# Side-chain chemistry at a nanobody interface with Arcpr_0226

A surface that mixes aromatic, aliphatic and charged residues poses a chemical problem: a binder must cover the nonpolar groups without stranding the polar ones away from water. The UPF0248 protein Arcpr_0226, from Archaeoglobi, presents such a surface to the 125-residue nanobody examined here. All structures and outcomes below are computed, not measured in a laboratory.

Target sequence: MKIKEILDKFKWHPNYDISKVTVVYIDRPKGFSEIRGDEIEKAGYKFLYLKSGLMIPVHRVVEIRYDKEVVWRKGDVEKQV

Starting nanobody: EVQLVESGGGLVQPGGSLRLSCAASGFTNPILFMAWFRQAPGKEREGVSGINNFFDKTYYADSVKGRFTISSDNAKNTVYLQMNSLRPEDTAVYYCARAPLIEAVFPDPSLYDYWGKGTLVTVSS

Numbering is sequential along each chain, without an antibody scheme. Each step changes the template, the best design so far, which is replaced only when a variant improves on it.

## CDR2 and the target's helical face

The first step combines N29K in CDR1 with F54Y in CDR2. Binder N29 touches target Y66 and hydrogen-bonds to D67, while binder F54 rests on target I6, K9, F10 and Y16, with a backbone hydrogen bond to K9. Relative to the template, the variant is predicted to bind far worse. No reliable pose emerges, so the effects of the new charge and hydroxyl cannot be separated.

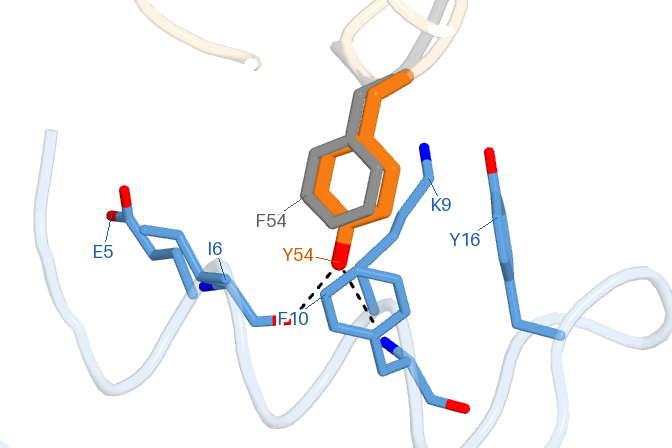
F54Y near target I6, K9, F10 and Y16, with the old side chain gray, the new one orange and target residues blue. Only one of the repeated predictions is pictured each time, with dashes for its possible hydrogen bonds; only those that persist from model to model count as bonds in the text.

F54L shrinks the same side chain, alongside P100Y and L111F in CDR3, where the old residues touch target E69 and Q80 respectively. The changes are predicted to leave a poorer binder. L54 loses target I6, Y100 only grazes V70 and V71, and F111 keeps Q80. Leucine may be too small to span the helical patch.

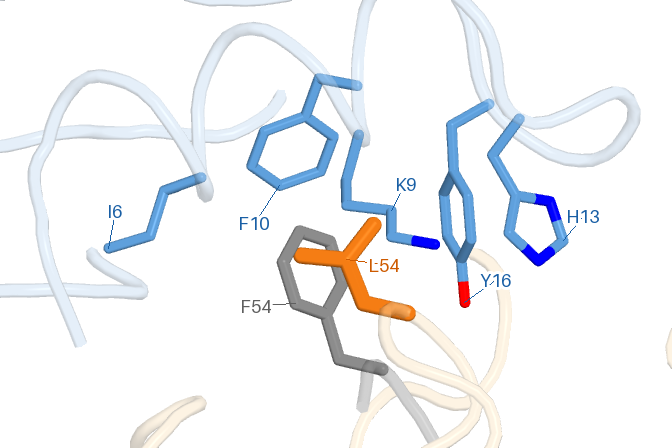
F54L beside target I6, K9, F10 and Y16.

## CDR3 and the strand edge

Next come I102L and V105T. Binder I102 contacts target I6, F10 and V71 and pairs with the V71 backbone; binder V105 touches target Q80. In the prediction, binding hardly moves. L102 keeps the backbone bond and trades F10 for M1, while T105 leaves the target. An aliphatic residue of equal size seems acceptable at 102.

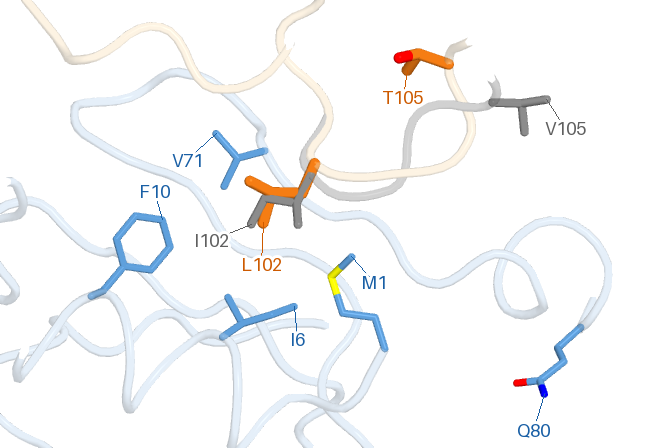
I102L and V105T with target M1, I6, F10, V71 and Q80.

N53V replaces a CDR2 residue that brushes target Y16, and E103D shortens an acid that lies against target M1 and hydrogen-bonds to its backbone. This variant is predicted to bind better and becomes the template. V53 has no stable contact and D103 merely grazes target W72, although binder N29 gains a hydrogen bond to the target Y66 backbone. These contacts do not clearly explain the gain.

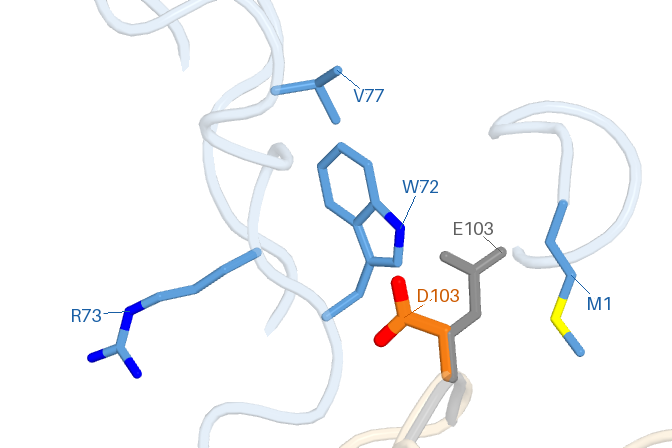
E103D near target M1, W72, R73 and V77.

## The flanks of the interface

F54P removes the ring from the helical patch, and D113E lengthens a binder acid close to target E69. The expected result is a poorer binder. P54 keeps the backbone bond to target K9 but loses I6 and F10, and E113 still faces a like charge. As with leucine, reduced nonpolar coverage at 54 is a plausible cause.

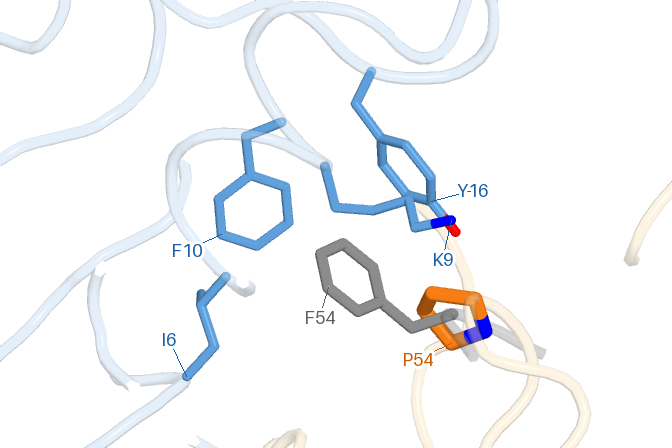
F54P beside target I6, K9, F10 and Y16.

N29V replaces the amide bonded to the target Y66 backbone, and L101Y enlarges a residue lying along target V70, V71 and W72. Together they are predicted to impair binding. V29 touches Y66 and E69 but has no side-chain group for hydrogen bonding, and Y101 loses W72. Either loss could matter.

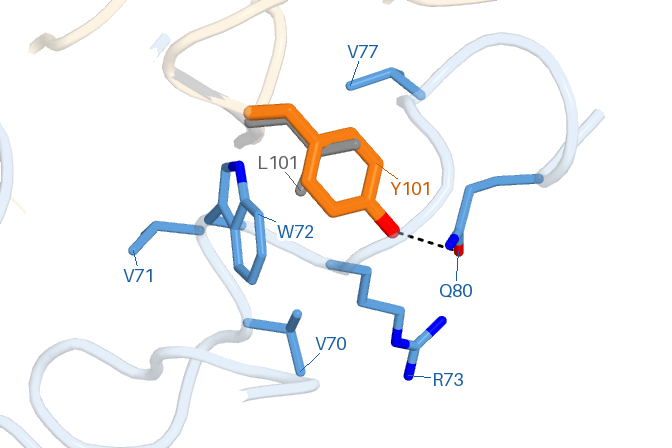
L101Y alongside target V70, V71 and W72.

N29Y and D103F put aromatic rings in place of that same amide and of the aspartate grazing target W72. Relative to the template, the variant is expected to bind worse. Y29 loses the bond to Y66, while F103 spreads over target M1, I6, W72, D76, V77 and E78. Broader contact need not help, perhaps because a ring here screens acidic groups from water.

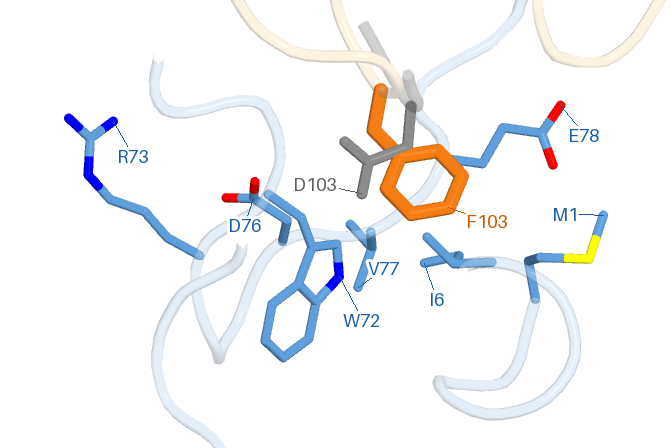
D103F among target M1, I6, W72, D76, V77 and E78.

## CDR1 and CDR3 around the aromatic patch

P30L alters a CDR1 proline resting on target Y16 and Y66. It comes with I102V, which trims the residue now touching target F10 and V71. The prediction is a poorer binder. L30 keeps both tyrosines, and V102 retains its backbone bond but exchanges F10 for I6 and W72. Nearby, binder N29 loses its hydrogen bond and L32 loses target Y16, suggesting that proline helps shape CDR1.

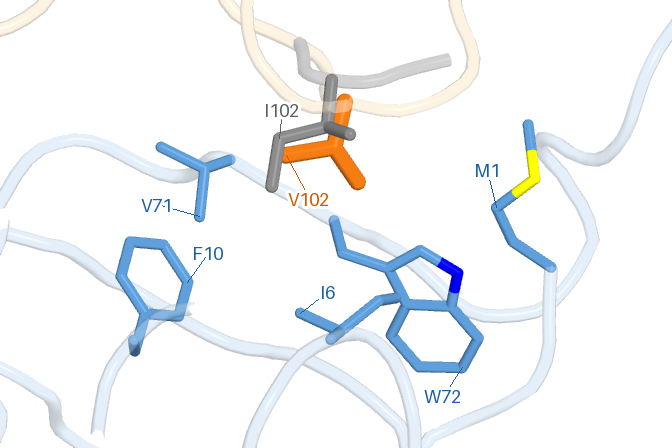
I102V with target M1, I6, F10, V71 and W72.

P30K and I102F revisit these positions, bringing a charge to the target tyrosines and a ring to F10 and V71. Modelled binding is severely impaired. With no dependable pose, crowding at 102 and disruption of CDR1 remain conjectures.

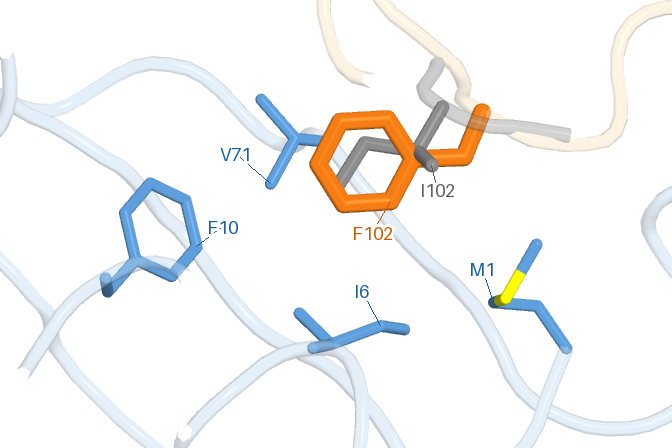
I102F near target M1, I6, F10 and V71.

L32F enlarges a CDR1 residue touching target Y16 and V71, while L111E adds charge at a position that now has no stable contact. The variant is predicted to bind better and becomes the template. F32 reaches target F10 and Y66 as well as its former partners, and E111 makes no steady contact in this model. The ring plausibly fills the space between the target's aromatic residues, though its effect is not isolated.

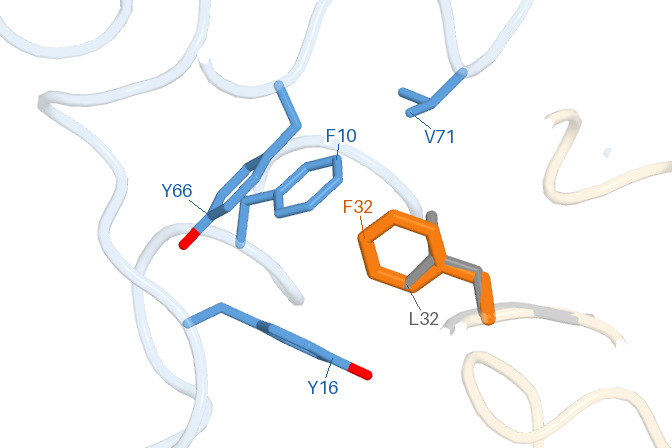
L32F among target F10, Y16, Y66 and V71.

P100R replaces a proline skimming target E69, V70 and V71, and I102A cuts back a side chain now against target I6, V71 and W72. They are predicted to leave a much poorer binder. The pose shifts, R100 finds no lasting partner, and the backbone bond from 102 moves from V71 to V70. Alanine may be too small to hold the loop in register.

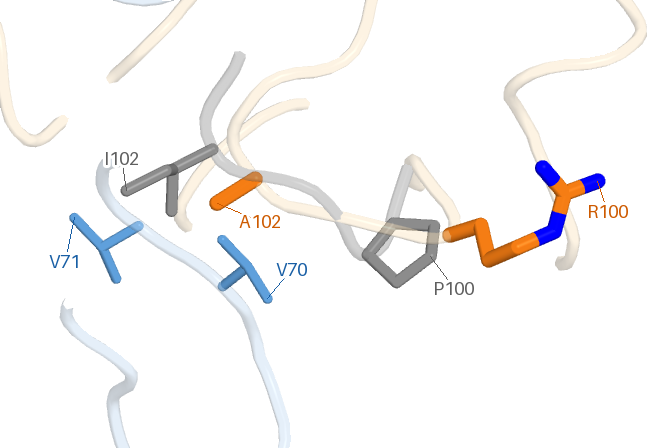
I102A and P100R near target V70 and V71, with the old binder laid onto the new pose.

## The CDR2 rim and CDR1

N52D and K57T make CDR2 more negative at positions with no stable target contact. Predicted binding stays about the same. Neither new residue engages the target, which probably explains the tolerance, although binder F32 loses target Y66.

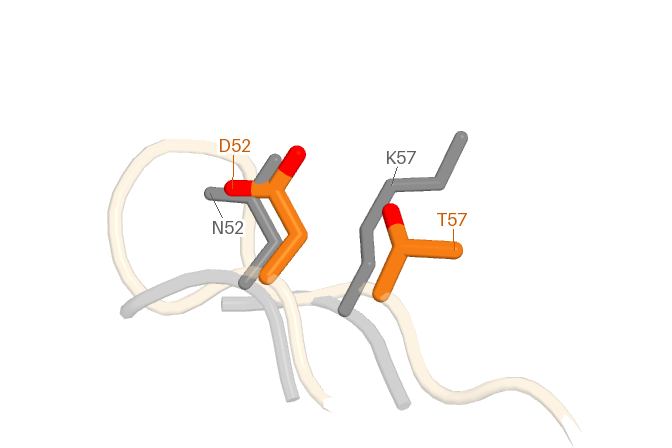
N52D and K57T, with no target residue close enough to be drawn.

P30L returns with F32K, changing the proline on target Y16 and Y66 and the ring between F10, Y16, Y66 and V71. This variant is expected to bind worse than the template. L30 moves to target N15, and K32 loses Y16. Lysine's chain can make nonpolar contacts, but its charge likely suits this patch poorly.

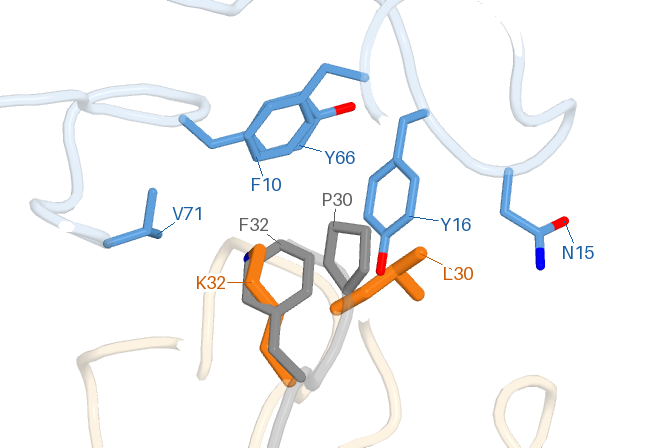
F32K and P30L with target F10, N15, Y16, Y66 and V71.

V53N restores the asparagine at a position brushing target Y16, accompanied by K57T and P109E, both without steady contacts. The trio is predicted to make a better binder and is carried forward. The new residues add no direct contacts, but binder I102 regains target F10, and D103 hydrogen-bonds to the target M1 backbone and settles against W72. Binder N29 loses its hydrogen bond and L101 loses some packing. The gain is probably indirect, perhaps because CDR3 rearranges without proline 109.

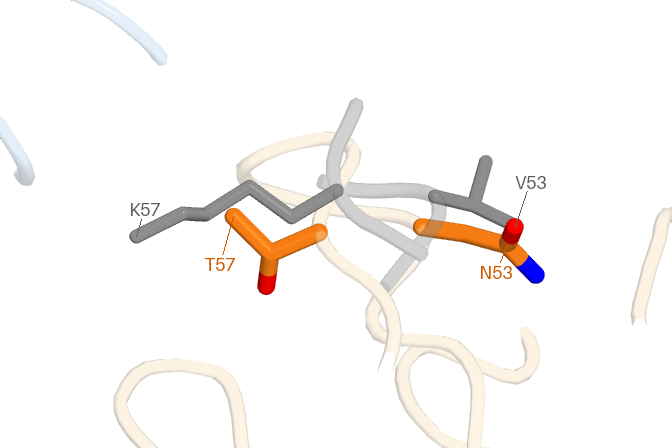
V53N and K57T, with no target residue near enough to be drawn.

## CDR3 and the target's termini

N53V is tried again beside target Y16, now with D108P, whose aspartate grazes target K79 and Q80. Computed binding falls sharply. V53 still brushes Y16, but P108 has no stable contact, binder D103 loses target M1, and binder E111 loses a salt bridge to target R73 that the template has acquired. Since earlier templates tolerate V53, distortion of CDR3 by proline is the likelier cause.

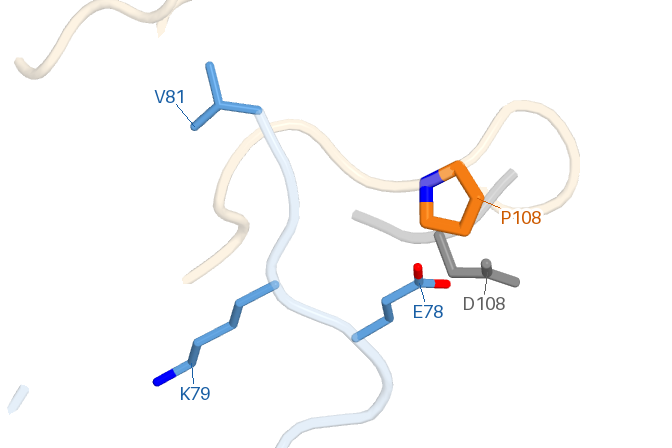
D108P near target E78, K79 and V81.

F32L and D103E restore starting residues, replacing the ring in the aromatic patch and the aspartate hydrogen-bonded to target M1 and W72. Relative to the template, the variant is predicted to bind worse. L32 has no lasting contact, and E103 only skims target V77. The ring's breadth and the shorter acid's reach both appear to suit this pose.

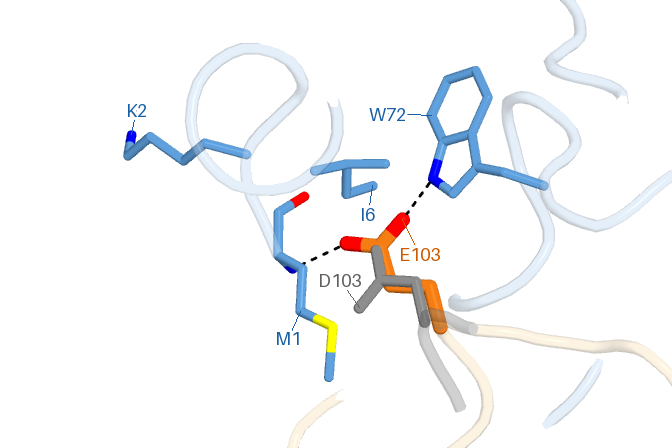
D103E near target M1, K2, I6 and W72.

V105I enlarges a residue brushing target Q80, and E109P restores proline at a position without steady contact. The prediction is a far poorer binder. Neither new residue holds the target, but the pose shifts: binder F32 loses target Y66, P100 loses E69 and I102 loses F10. This again suggests an effect of loop shape, although isoleucine may contribute.

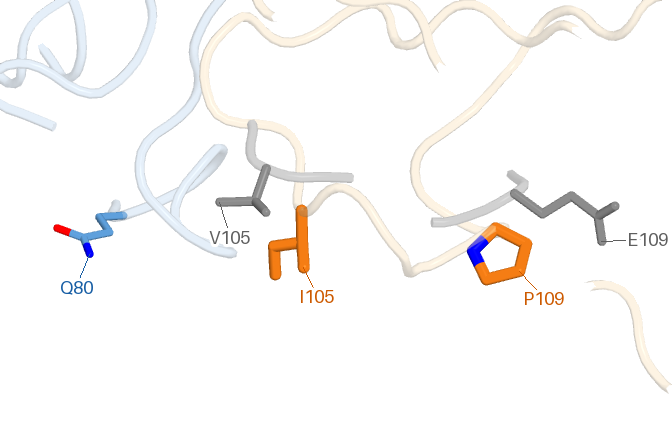
V105I and E109P with target Q80.

## What the target asks of a binder

The best design is the template formed by V53N, K57T and P109E. It differs from the start by L32F, K57T, E103D, P109E and L111E and is predicted to bind far better, with moderate confidence in the modelled interface.

Final nanobody: EVQLVESGGGLVQPGGSLRLSCAASGFTNPIFFMAWFRQAPGKEREGVSGINNFFDTTYYADSVKGRFTISSDNAKNTVYLQMNSLRPEDTAVYYCARAPLIDAVFPDESEYDYWGKGTLVTVSS

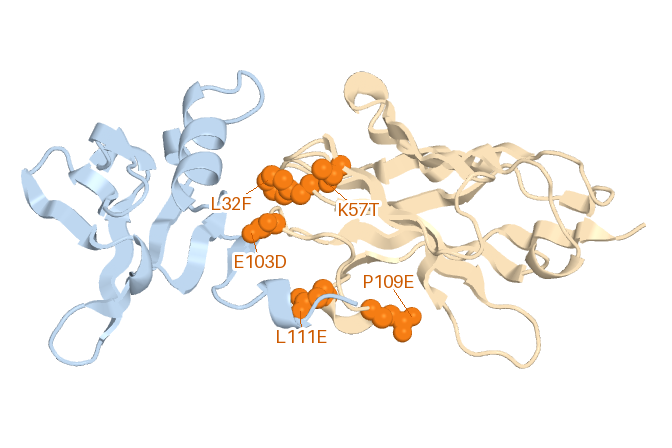
The final complex, with the target pale blue, the binder pale orange and side chains that differ from the start as orange spheres.

The predictions favor a nonpolar core, with the caveat that every change was tested in combination. Binder F32 covers target F10, Y16, Y66 and V71, while binder F54 covers I6, K9, F10 and Y16, with F55 alongside on M1 and I6. Position 102 appears to need isoleucine or leucine, paired with the target V71 backbone. Binder N29, P30 and L101 are best retained, since every variant replacing them fares worse in the models.

Around this core, the models favor aspartate at binder 103 for hydrogen bonds to target M1 and W72, and salt bridges from binder R98 to target E69 and from binder E111 to target R73. Binder 52, 53 and 57 seem permissive, and the like-charge pairing of binder D113 with target E69 remains unresolved. The predictions argue against smaller or charged replacements for the core phenylalanines, smaller or aromatic residues at 102, a ring at 103, and proline at 108 or 109.